# Substitutions in a helical minibinder against a Clostridiaceae protein

The target is a putative Se/S carrier protein-like domain-containing protein from Clostridiaceae, possibly represented here by a single domain.

Target sequence: MDNYFIIVFNNTHNAIEGEKTLKKENIAVTIMPTPSQITQSCGISIKFEEKDLNIIENMVQEEKLHIKNIYNKKEGQFIKII

Starting minibinder, 69 residues: PSALEELRKRVYEALYEIFMSEVRRAERRVKELGLSEEVFMKIFQGLYEELREADEAATELFDRLAAQQ

This is the structural model for those sequences.
């Protein structure tokens, strides 16, 4: 899978609460190490797929998720989209 | 109370530092043994589950303490 999204967080608690919230919404997520290309972030990230992007963006806007950024991994590059 | 919340923050930070220390050690050992990234990913996820459980326990404790104030 070479087109996916990751959520990066400011701290561990936000990452853990984020996973809990996403699982409660039945969104398929994978906990993964934050890629080394992304600096100044907690070392825990959440991977998700494009089909869930709109839902996740809404959750961020509604402050149901507390995140630092969302990146799109495409063609070996991480592109910040939030 | 700000002192209680400062202690909560320190506990979360300590849990994170312990977790990351173990992650770095696991990463080194996986490389030294010539094991795959998939093996490292499984170890990372297992260590994350331990951290999540500890974080939840700390949250419940501090929430209870805060409610007593």

The target site spans helical residues Thr12, His13, Ile16, Glu17 and Glu19, strand residues Ile31, Met32, Pro33 and Ile44, and a loop from Ser41 to Gly43. All structures, and all gains, losses and neutral results, are computed rather than measured. Each trial modifies the best design so far, called the parent, and is compared with it.

## Opposite the target helix

In the first trial, leucine in place of binder Tyr48 is predicted to bind far worse. The tyrosine, on the second helix, lies against target Ile16, Glu19, Ile31 and Ile44 and hydrogen-bonds to Glu19. Leucine reaches only Ile31, probably because it is too short to bridge helix and strands. A new salt bridge between binder Arg52 and target Glu19 does not compensate.

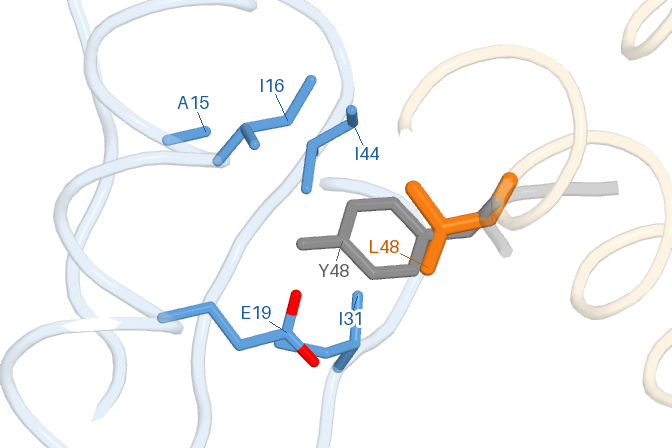
Leucine (orange, new) in place of Tyr48 (gray, old), with target residues including Ile16, Glu19, Ile31 and Ile44 in blue. Throughout, dashed lines are the polar contacts of just the one model drawn; a bond that most other predictions lack is treated as absent in the text.

The next trial puts tyrosine in place of binder Phe19 and tryptophan in place of Arg52, and the predicted effect is strongly negative. Both keep their partners, target Ile44 and Ile16 respectively, and the tryptophan adds target Lys20. However, binder Tyr16 loses its hydrogen bond to the backbone of target Gly43. The added bulk may shift the binder, though neither substitution can be singled out.

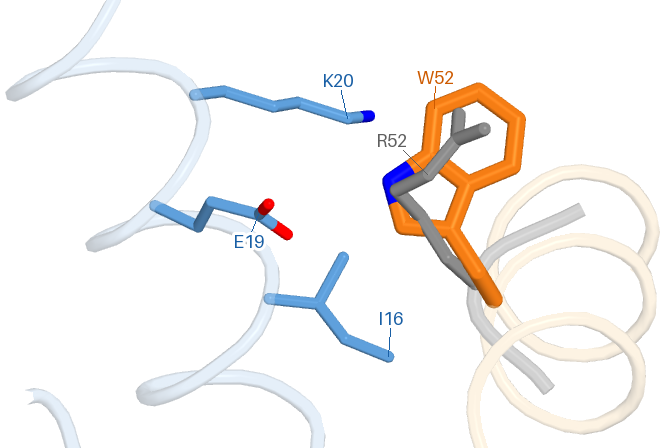
Tryptophan in place of Arg52, with target Ile16, Glu19 and Lys20.

## The periphery

Alanine in place of binder Leu7, with leucine in place of Ile43, is predicted to be neutral. Neither position holds a steady target contact before or after, which plausibly explains the tolerance. The parent is retained.

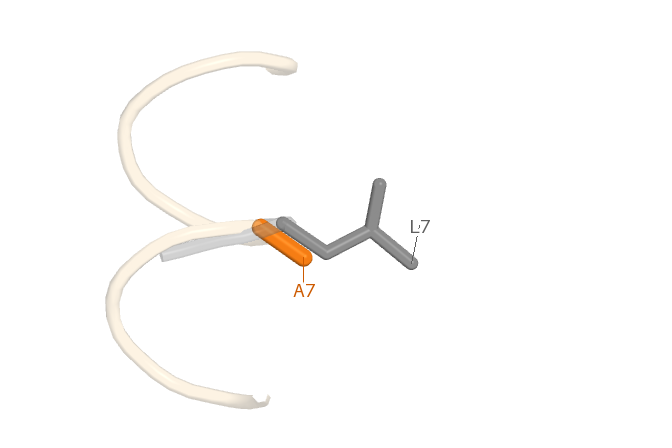
Alanine in place of Leu7, with no target residue near enough to draw.

Methionine in place of binder Phe40 ranks about level with the parent and is not adopted. The ring rests on target Pro33, whereas methionine makes no lasting contact, so this interaction appears dispensable.

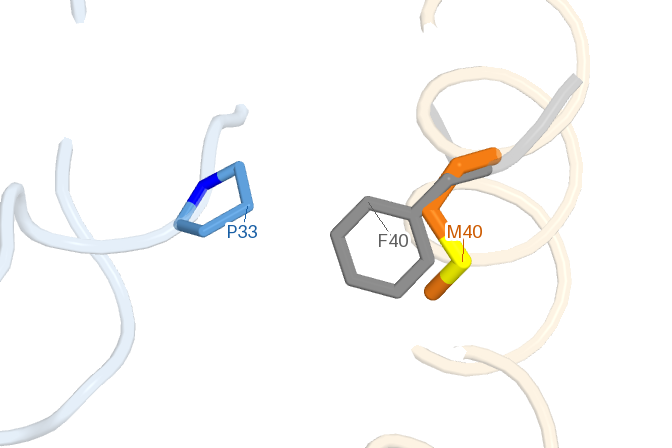
Methionine in place of Phe40, with target Pro33.

## The target loop and strands

With threonine in place of binder Tyr12 and isoleucine in place of Tyr16, the design ranks far lower. On the first helix, Tyr12 grazes target His13, while Tyr16 contacts target Thr12 and Cys42 and hydrogen-bonds to the Gly43 backbone. Of these contacts, only that with Thr12 survives, and binder Asp55 also loses its hydrogen bond to target His13. The shorter side chains seem unable to span this region, but their separate effects are unknown.

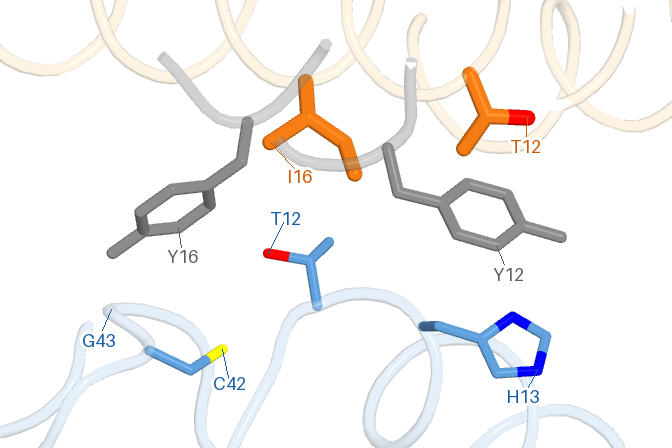
Threonine in place of Tyr12 and isoleucine in place of Tyr16, with target Thr12, His13, Cys42 and Gly43.

Serine in place of binder Phe44 is expected to reduce affinity sharply. The phenylalanine covers target Ile31, Met32 and Pro33, and without it the binder cannot be placed with confidence. A small polar side chain presumably leaves this hydrophobic patch unfilled.

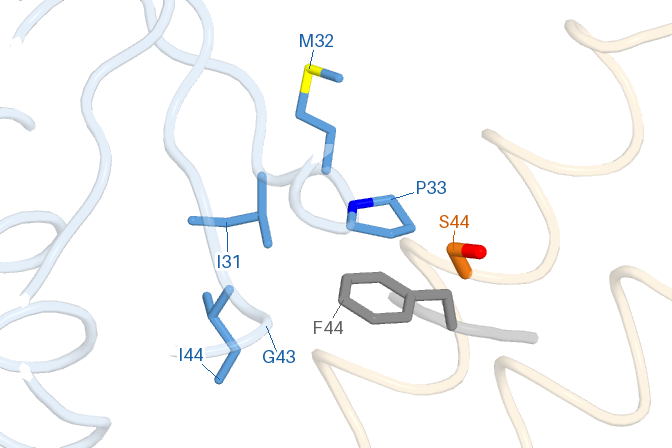
Serine in place of Phe44, with target Ile31, Met32, Pro33 and Ile44.

Tryptophan in place of binder Phe40 leaves predicted binding essentially unchanged, and the parent stands. The larger ring only brushes target Pro33, while binder Leu51 gains contact with target Ile16. As with methionine, position 40 appears to contribute little.

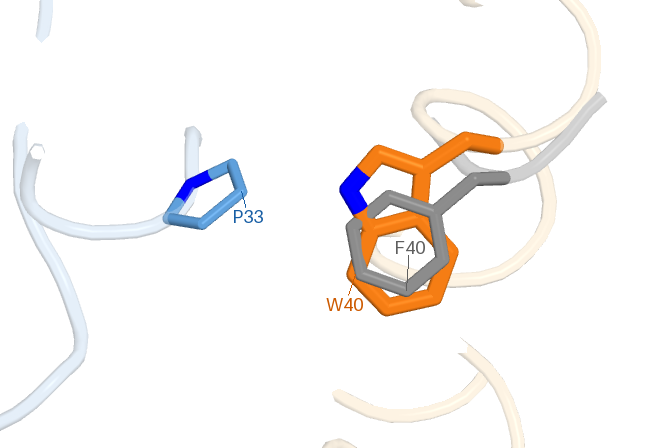
Tryptophan in place of Phe40, with target Pro33.

## Along the binder's second helix

Aspartate in place of binder Glu49 is predicted to be beneficial and is carried forward. The glutamate sits near the like charge of target Glu19, whereas the shorter aspartate has no steady target contact. Withdrawing the carboxylate probably eases repulsion.

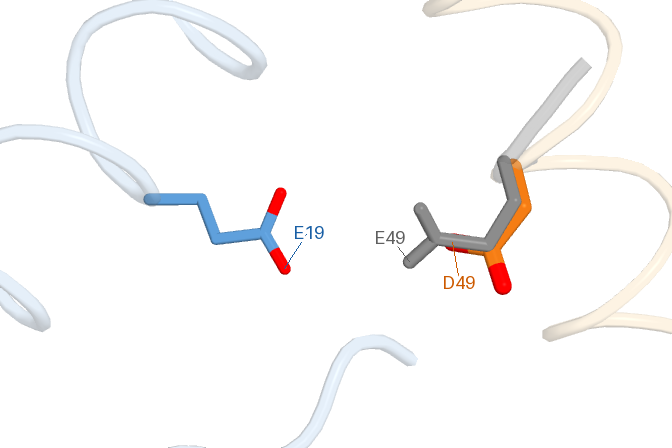
Aspartate in place of Glu49, with target Glu19.

Threonine in place of binder Val11, together with tryptophan in place of Phe44, is predicted to bind better and becomes the parent. Tryptophan keeps target Ile31, Met32 and Pro33 and extends to target Ile44, although binder Gln45 loses a hydrogen bond to the target Ile31 backbone. Position 11 stays out of contact. Fuller coverage of the hydrophobic patch is the likelier explanation, but the trial does not isolate it.

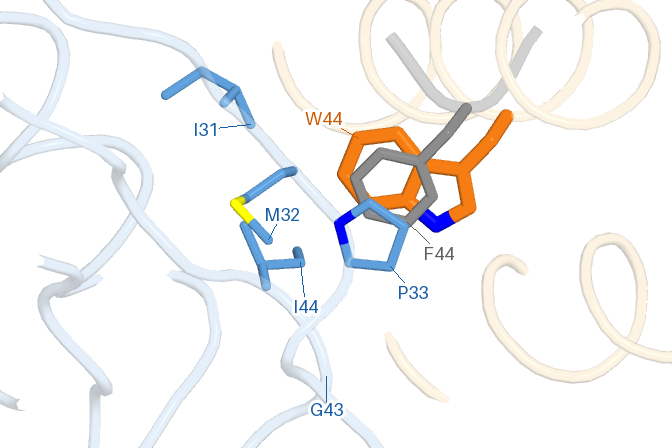
Tryptophan in place of Phe44, with target Ile31, Met32, Pro33 and Ile44.

Arginine in place of binder Glu6, with methionine in place of Gln45, is expected to enhance affinity, and both are kept. Position 6 has no steady target contact, and position 45 only skims target Ile31 with either side chain. Binder Thr59 newly meets target His13, but the contacts offer no clear explanation.

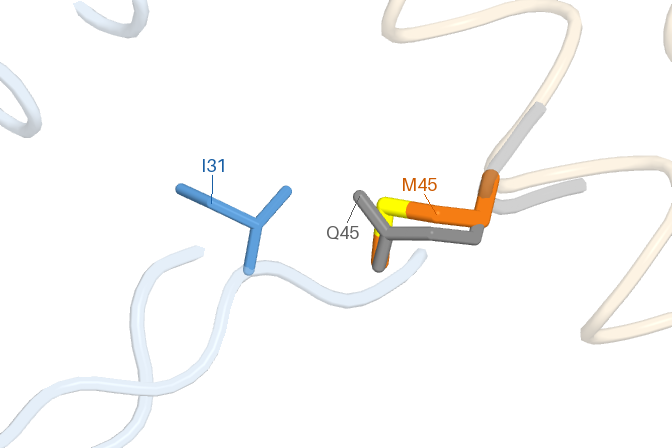
Methionine in place of Gln45, with target Ile31.

Glutamate in place of binder Tyr48 has a large negative predicted effect. Like leucine, it keeps only Ile31 of the tyrosine's packing partners on the target. It also trades the hydrogen bond to target Glu19 for a nearby like charge. Both variants suggest a need for the tyrosine's reach and hydroxyl, with repulsion a probable extra cost here.

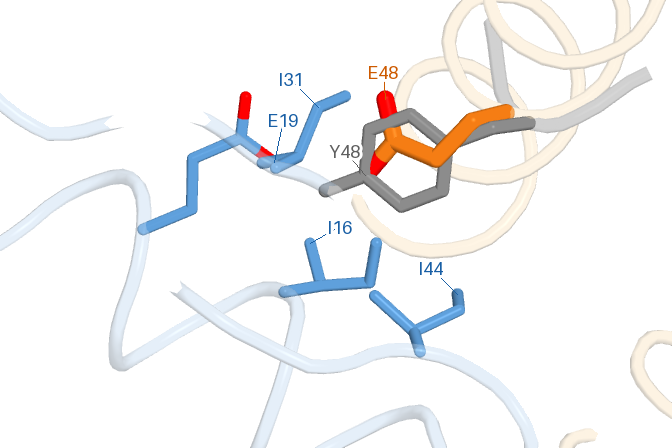
Glutamate in place of Tyr48, with target Ile16, Glu19, Ile31 and Ile44.

Phenylalanine in place of binder Trp44, combined with leucine in place of Asp55, ranks far lower. The smaller ring gives up target Ile44. Leucine touches target Thr12 and Ile16 and removes a like charge near Glu17, but cannot make aspartate's hydrogen bond to His13. Binder Leu51 and Thr59 also lose contacts with the target helix. Either substitution, or both, could be responsible.

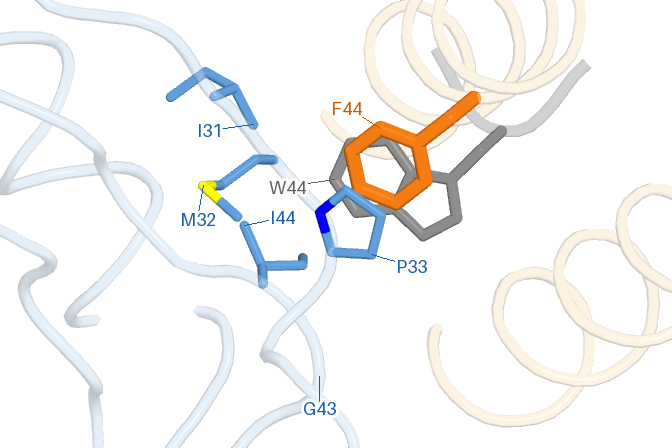
Phenylalanine in place of Trp44, with target Ile31, Met32, Pro33 and Ile44.

## The binder's first helix and target His13

Phenylalanine in place of binder Tyr12 is predicted to bind worse. Both rings lie against target His13, so the contacts do not explain the decline. The hydroxyl, the only chemical difference, evidently matters to the prediction.

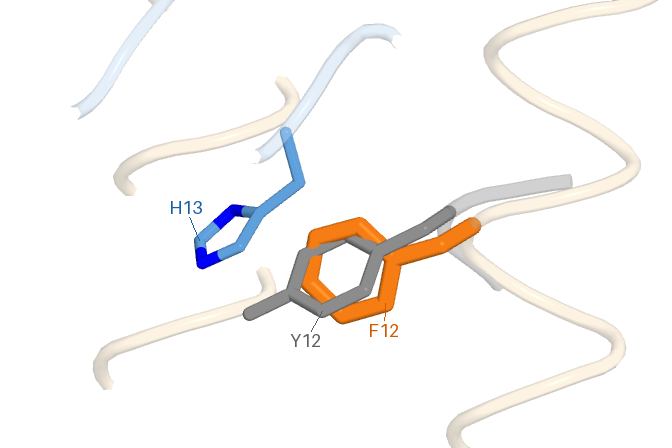
Phenylalanine in place of Tyr12, with target His13.

Proline in place of binder Phe19 is predicted to be strongly deleterious. The contact with target Ile44 disappears, as do those of binder Leu51 with target Ile16 and binder Thr59 with target His13. Proline lacks a backbone amide hydrogen, so it may distort the first helix as well as removing a hydrophobic contact.

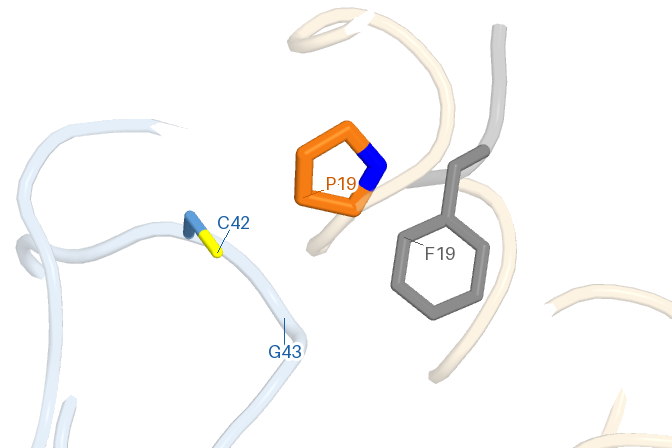
Proline in place of Phe19, with the old binder laid onto the new pose and target Cys42 and Gly43 shown.

For isoleucine in place of binder Tyr12 and leucine in place of Phe19, predicted binding is much worse. Isoleucine leaves target His13 and just reaches Thr12, while leucine loses target Ile44. Binder Tyr16 moves from target Cys42 to Ile44, and binder Arg8 gains a hydrogen bond to target His13. These aliphatic residues seem poor replacements for the rings, though the loss cannot be apportioned.

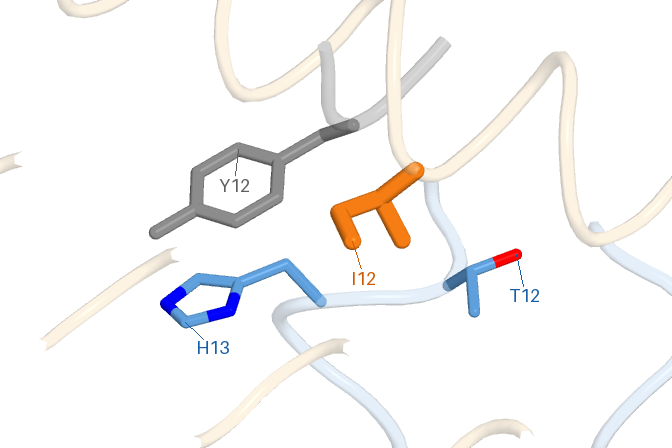
Isoleucine in place of Tyr12, with target Thr12 and His13.

Lysine in place of binder Tyr12, with glutamate in place of Asp55, is expected to reduce affinity greatly. Lysine makes no steady contact, and the longer glutamate hydrogen-bonds to target Thr12 instead of His13. Binder Thr59 also leaves His13, so that target residue loses its partners, a plausible joint cause.

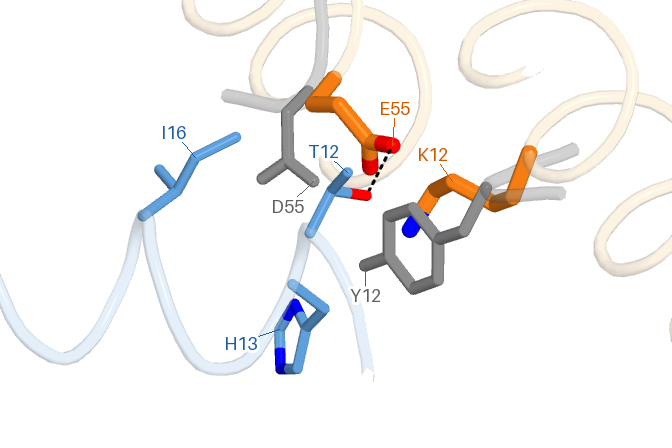
Lysine in place of Tyr12 and glutamate in place of Asp55, with target Thr12, His13 and Ile16.

## The complete interface

The best design carries Arg6, Thr11, Trp44, Met45 and Asp49. It ranks far higher than the starting design, and its interface is predicted with confidence.

Final sequence: PSALERLRKRTYEALYEIFMSEVRRAERRVKELGLSEEVFMKIWMGLYDELREADEAATELFDRLAAQQ

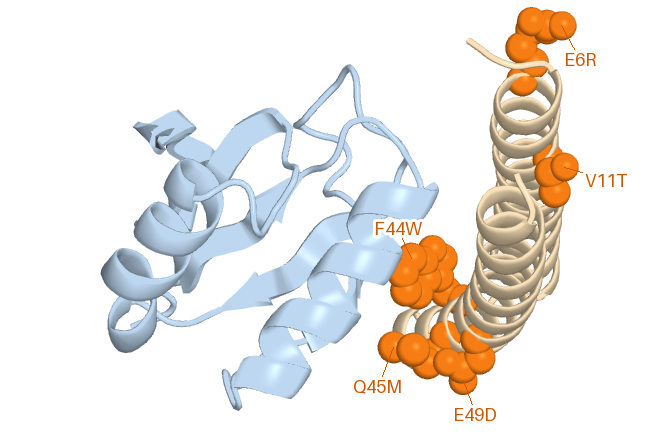
The final complex, with the target in pale blue, the binder in pale orange and side chains that differ from the start as orange spheres.

The predictions favor a large aromatic at binder position 44, probably best as tryptophan, over target Ile31, Met32, Pro33 and Ile44. They also favor tyrosine at 48, bridging helix and strands while hydrogen-bonding to target Glu19. On the first helix, they favor Tyr12 against target His13, Tyr16 against target Thr12 and Cys42, and Phe19 against target Ile44. Binder Asp55 hydrogen-bonds to target His13, and binder Leu51 and Arg52 cover target Ile16. The evidence for Tyr16, Arg52 and Asp55 comes only from paired substitutions, and Leu51 is untested.

Binder positions 7, 40 and 43 tolerate the changes tried. The predictions disfavor smaller side chains at the central aromatic positions, proline in the first helix, and acidic side chains that reach toward target Glu19.